# Variants of a nanobody against the Drosophila La protein homolog

The target is the HTH La-type RNA-binding domain of the La protein homolog from Drosophila melanogaster.

Target sequence: AGGFTKQERAIIRQVEYYFGDANLNRDKFLREQIGKNEDGWVPLSVLVTFKRLASLSTDLSEIVAALNKSEEGLVEISEDKLSLRRHPERPIPE

Starting nanobody, numbered sequentially along the chain: EVQLLESGGGEVQPGGSLRLSCAASGFTNGNYVMSWYRQAPGKQREWVSTIFTNGLAFYAESVKGRFTISRDNAKNTLYLQMSSLRAEDTAVYYCAAIQINPKDLSSYFYWGQGTLVTVKP

Folding the sequences together gives this model.
């Protein structure tokens, strides 16, 4: 348990699943959201409508706390802490 | 009906301090994220600071160390303590809030009307 609770790990894992290669290859809605916004940012208010994440938390405070601790990884949090994107250094597969 | 009302703006000398307030009303629960944004004349609105319900706070690099965001959940009021003010801090400051309805997962974004801060040259 070093720096993460069980709940925080679950949140991080779920968010990274959404932005992972396999999911992005088939998730038409998320790809559309990524394409709508400059630089690929997806609002957290959109992501919390996804069933699996909503079942873990709808509390943006809890989600951001987990993601802010996870400075490495697949997903970047925006400066204002209200949006997420896949790190540009890890491009979305075709 | 959710309303956000800012106050505390005014004129101040460089190096001075001001405390902005944002009175929030009409929220059905205390589970909302609050932020300050600012907009100088002729410029794009820019993010200043965000505070979450658990007290976690974040700041734009340009204000880090000079501004402190806080909230008083009992009064439903957001604050921005500004110190070491500079001419480039002159702007209309806006309070904003986002709330997620936990039942149907809808989200709502609210803005105040703004309060002007002028830092004299």
């Amino acid at each position: 348990a070093g720096g993460f609770t069980k709940q925080e790990r679950a949140i991080i894992r779920q968010v990274e699943y959404y932005f992972g290669d396999a999911n992005l290859n088939r998730d038409k809605f998320l790809r559309e959201q990524i394409g709508k916004n400059e630089d690929g940012w997806v609002p957290l208010s959109v992501l919390v409508t996804f069933k699996r994440l909503a079942s873990l938390s709808t509390d943006l405070s809890e989600i951001v706390a987990a993601l802010n601790k996870s400075e490495e990884g697949l997903v970047e949090i925006s400066e204002d802490k209200l949006s997420l994107r896949r790190h540009p250094e890890r491009p979305i597969p075709e | 009906e959710v309303q956000l009302l800012e106050s505390g703006g005014g004129e101040v000398q460089p190096g001075g301090s001001l405390r902005l307030s944002c009175a929030a009303s009409g929220f059905t629960n205390g589970n909302y994220v609050m932020s300050w944004y600012r907009q100088a004349p002729g410029k794009q609105r820019e993010w200043v600071s965000t505070i979450f319900t658990n007290g976690l706070a974040f700041y734009a690099e340009s204000v880090k160390g000079r501004f402190t965001i806080s909230r008083d959940n009992a009064k439903n009021t957001l604050y921005l303590q500004m110190s070491s003010l500079r001419a480039e801090d002159t702007a209309v400051y806006y309070c904003a809030a986002i709330q997620i309805n936990p039942k149907d997962l809808s989200s709502y974004f609210y803005w105040g009307q703004g309060t002007l801060v002028t830092v004299k040259p």

All the structures and binding effects described here are predicted by computation, and none has been measured in the laboratory.

Round 1. We begin with I98A and F109R, both in the binder's CDR3. I98 grazes target S45, and F109 has no consistent partner. Against the starting design, the pair is predicted to bind more strongly, and it becomes the reference for the next round. The binder shifts, bringing its V33 onto target L82, while A98 brushes L82 and R109 sits at the edge of target D80 and L82. A positive charge near the aspartate may help, as may the room freed at 98, but the two cannot be separated here.

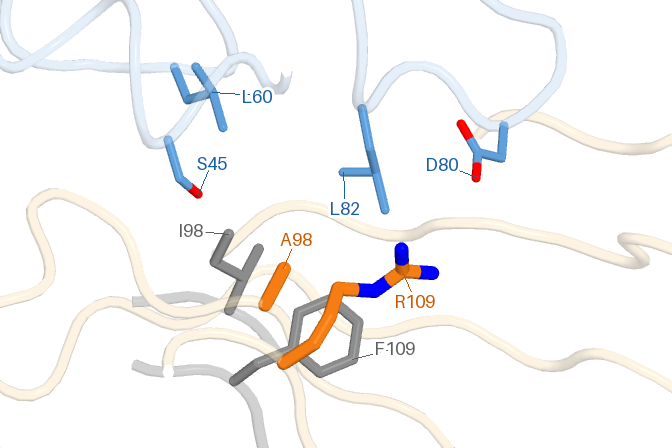
I98A and F109R near target S45, L60, D80 and L82, with old side chains in gray, new ones in orange and target residues in blue. Throughout, dashed lines are the polar contacts of just the one model drawn; only those that persist from model to model count as bonds in the text.

Round 2. T53Q in CDR2 comes with L105G in CDR3. T53 makes no lasting contact, and L105, in the current pose, rests on target F29. Here's what the pair does in the model: it raises affinity, so both mutations join the reference. Q53 still has no partner, but the G105 backbone hydrogen-bonds to target S45. Glycine may let the loop approach that helix more closely, though Q53 could contribute indirectly.

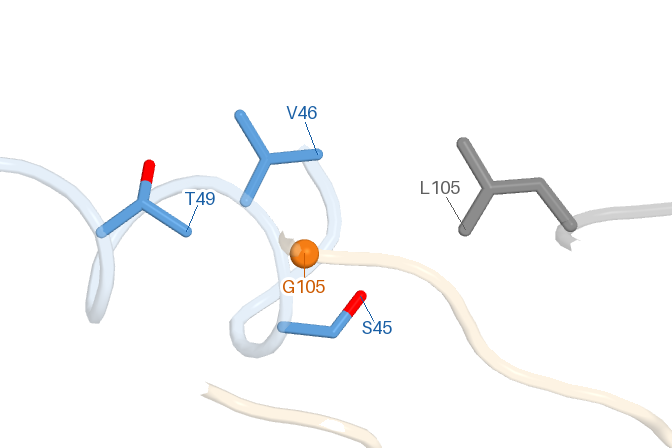
L105G near target S45, V46 and T49, with the old binder superposed on the new pose.

Round 3. Next are L56M in CDR2 and S106Y in CDR3. L56 lies against target S61 and A65, while S106 only skims target S45. These mutations appear to impair predicted binding, and neither is kept. M56 retains the leucine's contacts, and Y106 hydrogen-bonds to target Q33 and K36 and leans on V46. However, the CDR3 backbone rearranges its hydrogen bonds, and binder F52 and F58 lose target V64 and N68, respectively. The tyrosine's reach may come at the expense of the fit elsewhere.

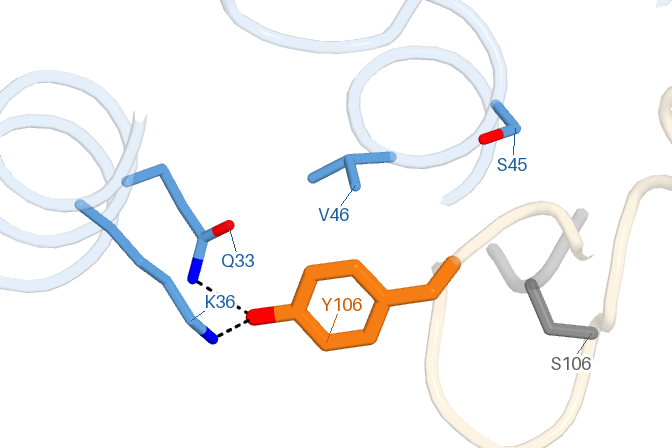
S106Y with target Q33, K36, S45 and V46.

Round 4. N54T changes a CDR2 residue that hydrogen-bonds to target S61, and P102H changes a CDR3 proline lightly touching target V48, T49 and T58. With both installed, the nanobody is expected to be an equivalent binder, and the reference stands. T54 keeps the bond to S61, so its hydroxyl seems an adequate substitute for the amide. H102 bonds to the T58 backbone, but binder F58 slips off target N68, and there is no evident net benefit.

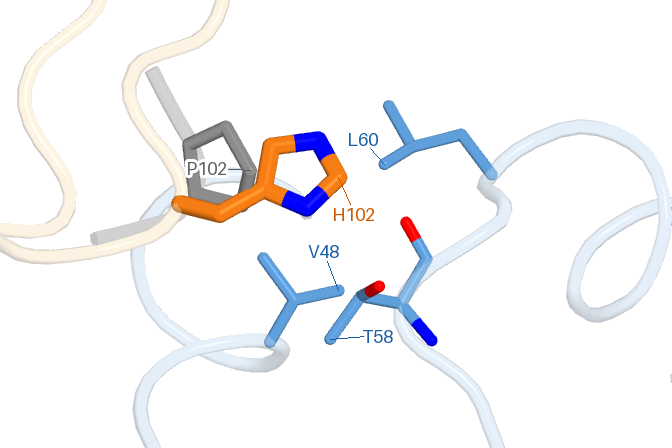
P102H with target V48, T58 and L60.

Round 5. V33F in CDR1 is paired with F58D in CDR2. V33 sits on target L82, and the F58 ring covers target V64, N68 and K81. The computed effect is highly unfavorable for binding, and the pair is dropped. No reliable pose emerges, so there are no new contacts to interpret. A ring at 33 could crowd the interface, and a carboxylate is a poor replacement for a ring lying on valine; either might be responsible.

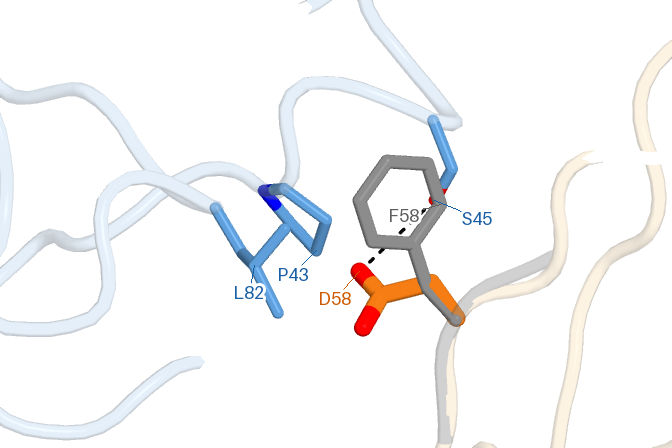
F58D with target P43, S45 and L82, the old binder overlaid on the new pose.

Round 6. F52S and L56V both fall in CDR2. F52 nestles among target L60, S61, V64 and K81, with L56 alongside on S61 and A65. Compared with the reference, predicted binding is weaker, so neither is carried forward. S52 hardly reaches S61, and V56 keeps only that residue. The pose moves, and binder N54 switches its hydrogen bond from target S61 to D59. The likeliest cause is the missing ring, whose broad nonpolar face serine cannot supply.

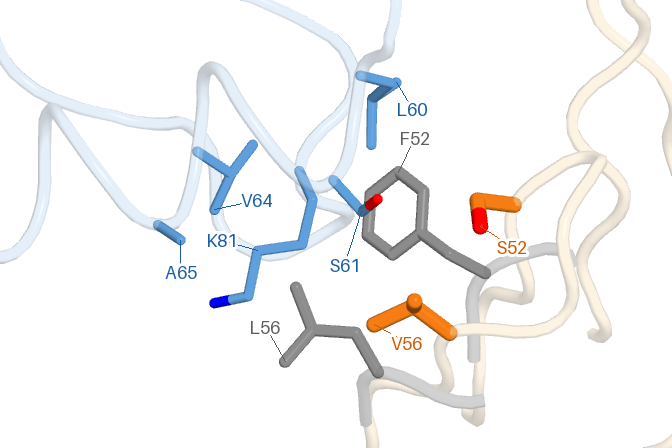
F52S and L56V with target L60, S61, V64, A65 and K81.

Round 7. L56N and F58G alter the leucine on target S61 and A65 and the phenylalanine on target V64, N68 and K81. What they do to this binder is lower its predicted affinity sharply, and the reference is unchanged. N56 hydrogen-bonds to S61, but G58 holds on to nothing, and binder F52 and I100 lose target V64 and L60, respectively. As in round 5, a large loss accompanies removal of F58, which suggests that this ring matters, although neither round isolates it.

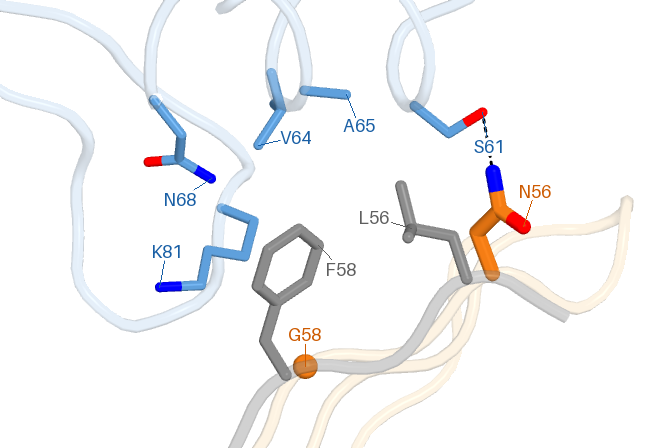
L56N and F58G with target S61, V64, A65, N68 and K81.

Round 8. L56A, on its own, trims the side chain that lies on target S61 and A65. It appears to have no real effect on modelled binding and is not adopted. A56 just grazes S61. Binder W47, in the framework, picks up target K81, while binder F52 loses target V64 and F58 loses target N68. The leucine's bulk seems dispensable, which points further toward the phenylalanines as the cause in rounds 6 and 7.

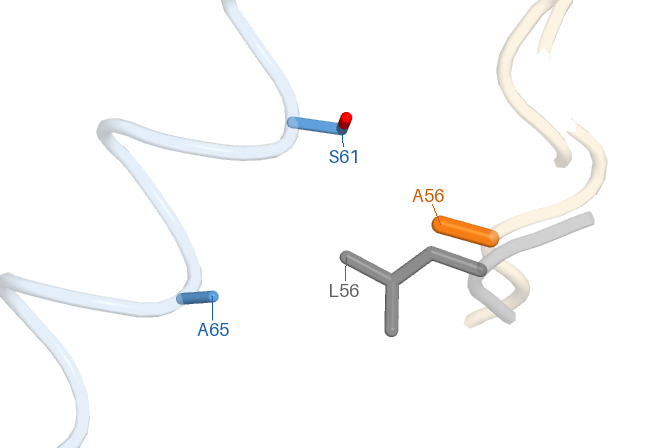
L56A with target S61 and A65.

Round 9. L56N returns, now with S107N in CDR3. The leucine contacts target S61 and A65, and the serine brushes target S45. With these in place, the nanobody is predicted to be an inferior binder, and both are discarded. N56 again bonds to S61, and N107 skims target P43 and S45. The changes elsewhere match those of the neutral round 8, so the contacts do not explain this loss.

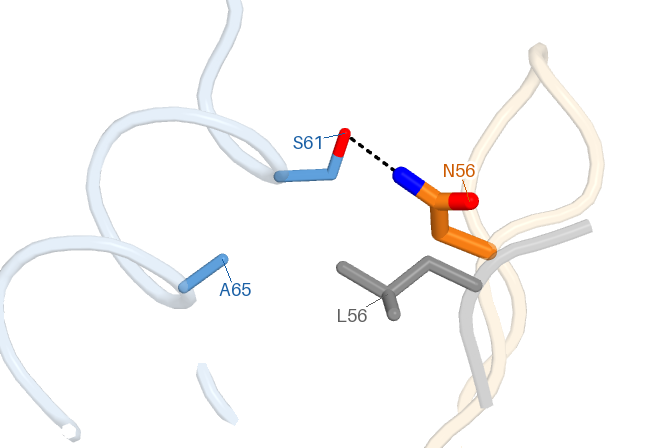
L56N with target S61 and A65.

Round 10. F52V replaces the ring set among target L60, S61, V64 and K81, and I100V shortens a CDR3 residue resting on target S45 and L60. The predicted effect is unfavorable for binding, so we keep the reference. V100 holds its contacts and adds target V48, whereas V52 reaches only S61 and V64. In the shifted pose, binder N31 bonds to the target backbone at T58 and L60, but binder N54 and G105 lose their hydrogen bonds. Position 52 probably needs size as well as hydrophobicity.

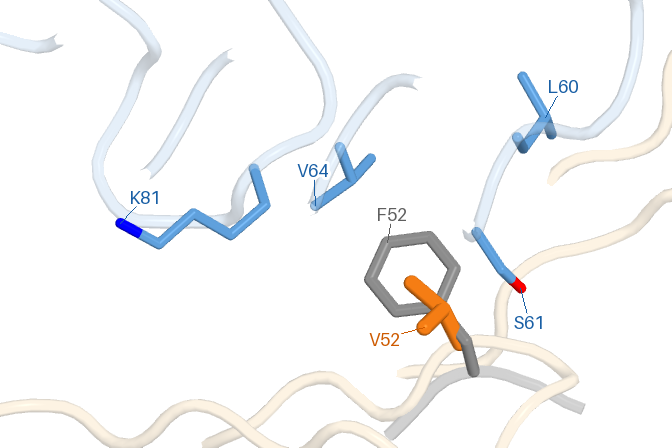
F52V with target L60, S61, V64 and K81.

Round 11. A98I and G105L restore two starting residues. A98 lightly touches target L82, and the G105 backbone bonds to target S45. Against the reference, computed binding is equivalent, so A98 and G105 stay. The binder repositions, with L105 on target T49, K51 and A54, I98 grazing S45 and L82, and binder N31 bonded to the target T58 backbone. New packing may offset the lost bond to S45, and neither small residue looks essential.

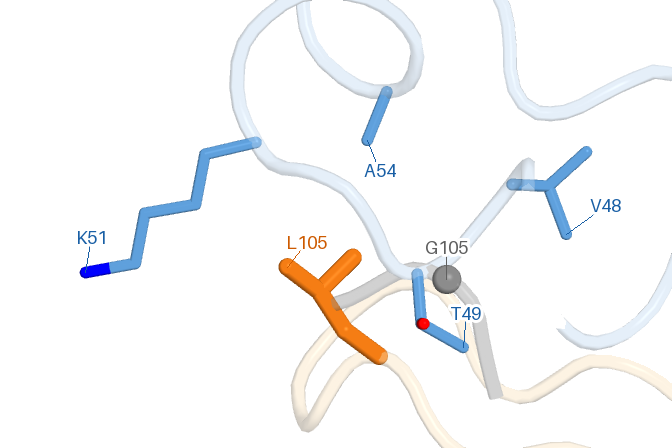
G105L near target V48, T49, K51 and A54, with the old binder superposed on the new pose.

Round 12. P102L is a single mutation of the proline at the fringe of target V48, T49 and T58. Here's what it does: it raises predicted affinity slightly, and it enters the reference. L102 settles against target L60 with no other contact changes. Leucine against leucine plausibly buries a little more nonpolar surface, and removing the proline may also relax the loop.

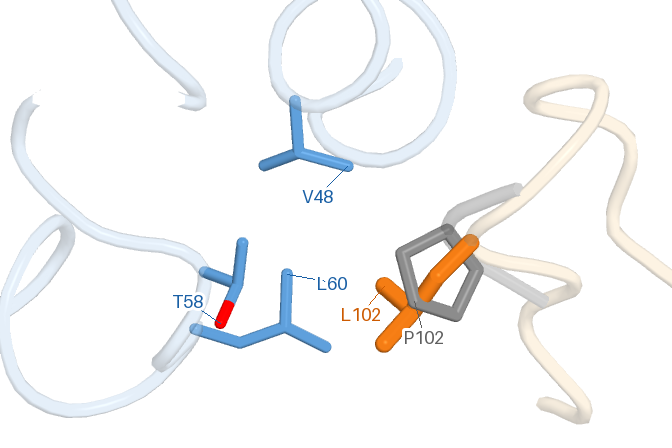
P102L with target V48, T58 and L60.

Round 13. Y108T changes a CDR3 residue with no stable contact to the target. It appears to leave predicted binding as it was, and Y108 is retained. T108 finds no partner either, which fits a position outside the interface. Binder L56 regains target A65, while binder I100 and L102 come off target L60 without an evident net cost.

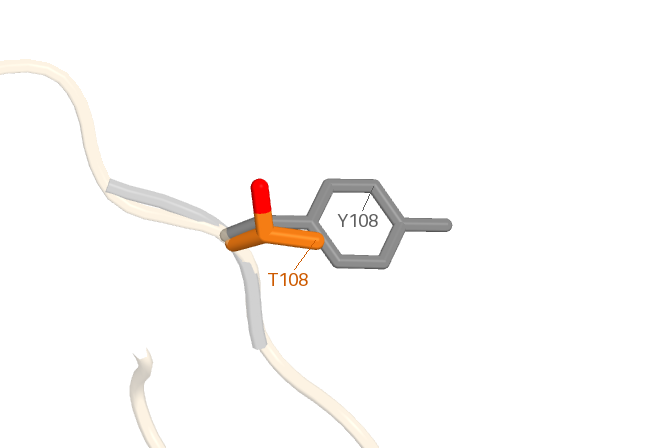
Y108T, with no target residue near enough to be drawn.

Round 14. I100V is now combined with R109F. I100 rests on target S45 and L60, and in this reference R109 forms a salt bridge with target D80. With both installed, the model gives an equivalent binder, and the reference holds. V100 keeps the isoleucine's partners, while F109 and binder A98 press against target L82. That nonpolar packing may compensate for the missing salt bridge.

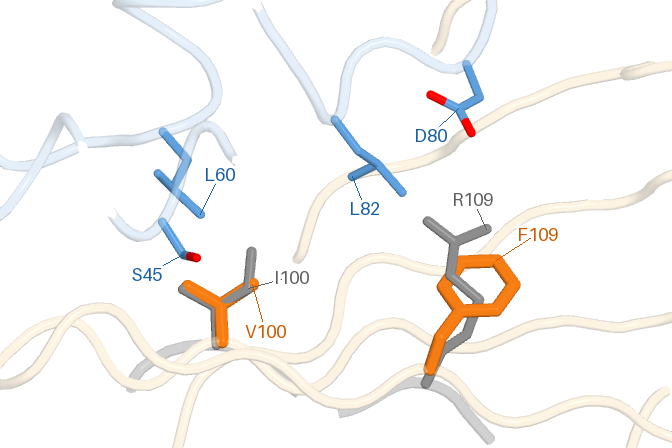
I100V and R109F with target S45, L60, D80 and L82.

Round 15. L56T and I100S introduce hydroxyls where L56 touches target S61 and I100 touches target S45 and L60. The computed effect is neutral for binding, and neither is taken forward. T56 only brushes S61, and the CDR2 rings lose their contacts with target V64 and N68. Meanwhile, S100 hydrogen-bonds to the S45 backbone, and binder N31 to the backbone of target T58. Polar contacts seem able to stand in for some packing here.

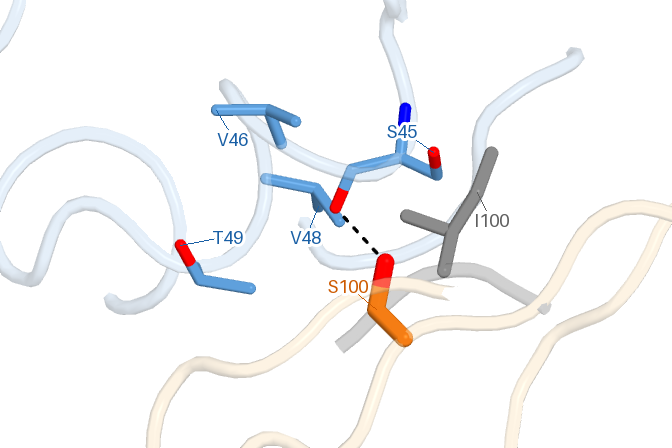
I100S near target S45, V46, V48 and T49, the old binder overlaid on the new pose.

Round 16. I100Y and S107K enlarge two CDR3 residues, the first lying on target S45 and L60 and the second grazing S45. Relative to the reference, predicted binding is weaker, and the pair is set aside. Y100 adds target L44, and K107 lies along target P43 and S45, with a backbone hydrogen bond to the latter. However, binder L56, F58 and L102 lose target S61, N68 and L60, respectively. Extra bulk around S45 may disturb how the rest of the binder sits.

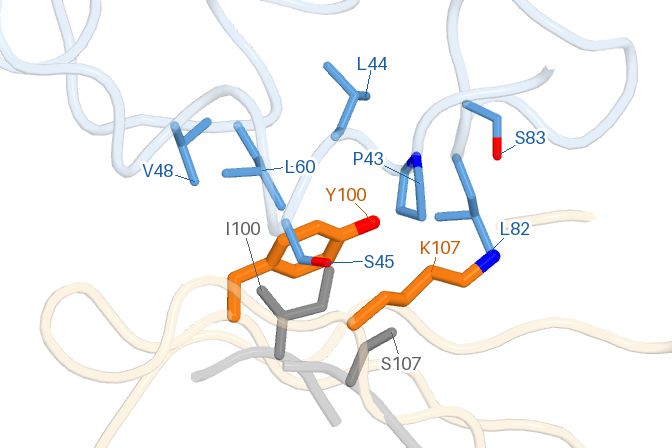
I100Y and S107K with target P43, L44, S45, V48, L60, L82 and S83.

Round 17. F52N in CDR2 comes with D104H in CDR3. F52 contacts target L60, S61, V64 and K81, whereas D104 scarcely meets target T49. Together they lower predicted affinity greatly, and neither is kept. The model cannot place this variant with confidence, so its contacts are unknown. A polar amide in place of the ring is the natural suspect, given rounds 6 and 10, but H104 may share the blame.

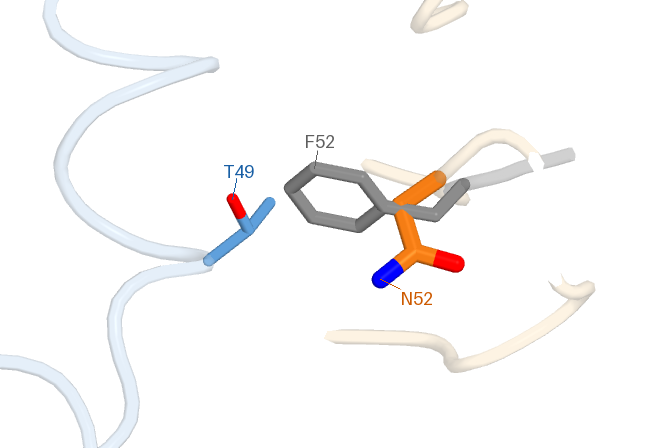
F52N with target T49, the old binder superposed on the new pose.

Round 18. L56A is tried again, this time in a reference that carries L102 and has L56 resting only on target S61. It appears to improve modelled binding, and this variant becomes the reference. A56 hardly touches S61, and binder N54 gains a hydrogen bond to target D59, although binder F52, F58 and L102 lose target V64, N68 and L60, respectively. The smaller residue may let CDR2 settle toward D59. That bond does not appear in round 8, where the same mutation is neutral, so the benefit seems to depend on context.

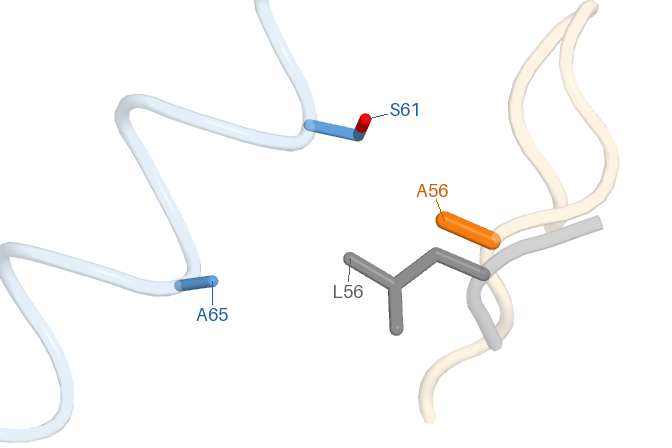
L56A beside target S61 and A65.

Round 19. G105F and R109F replace the glycine whose backbone bonds to target S45 and the arginine paired with target D80. With both installed, the nanobody is predicted to be a far inferior binder, and the reference stays. F105 lies on target T49 and A54, and F109 merely skims target L82. The pose shifts and, despite some new contacts, binder W47, N54 and F58 lose target K81, D59 and V64, respectively. Since R109F is tolerated in round 14 and G105L in round 11, the trouble may be a rigid ring at 105, or the loss of both polar contacts at once.

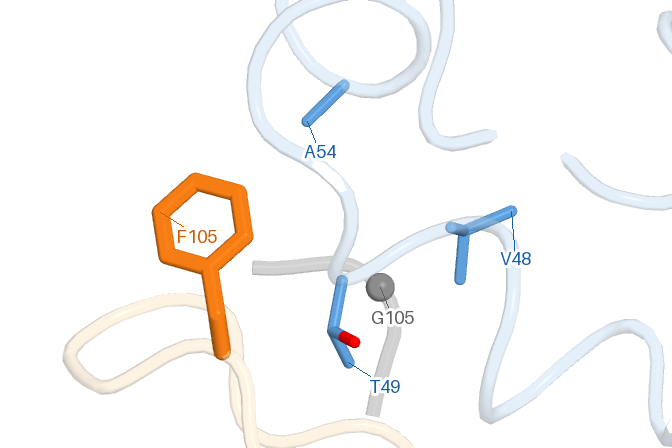
G105F near target V48, T49 and A54, the old binder overlaid on the new pose.

The best design of the series is the one from round 18. It carries T53Q, L56A, I98A, P102L, L105G and F109R, and is predicted to bind far better than the start.

Final sequence: EVQLLESGGGEVQPGGSLRLSCAASGFTNGNYVMSWYRQAPGKQREWVSTIFQNGAAFYAESVKGRFTISRDNAKNTLYLQMSSLRAEDTAVYYCAAAQINLKDGSSYRYWGQGTLVTVKP

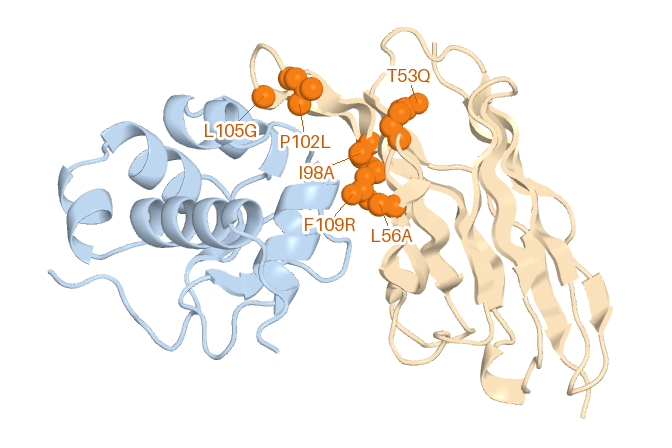
The whole final complex, with the target in pale blue, the binder in pale orange and the side chains that differ from the start as orange spheres.

Against this target, the predictions chiefly favor aromatic side chains at binder positions 52 and 58, covering the helix that bears target L60, S61 and V64, along with the loop residue K81. Every variant lacking either ring fares worse, though each also carries a second mutation. Beside them, the models favor a hydrogen-bonding residue at 54, and alanine at 56 matches or beats leucine. The target's E79 to L82 loop is held by hydrogen bonds from binder Y37 and T50 and by packing from W47, none of which is varied, together with binder V33. Arginine at 109 complements target D80, although its salt bridge is not always needed.

CDR3 is more permissive in the predictions. Isoleucine, valine or serine can serve at 100, leucine has a slight edge at 102, and glycine or leucine is accommodated at 105. The changes to avoid are small or polar replacements for the two CDR2 rings and, more tentatively, new aromatic bulk at 33, 100, 105 or 106, each seen only in a pair that weakens predicted binding. Added contacts seem to be worth little when they unsettle the rest of the interface.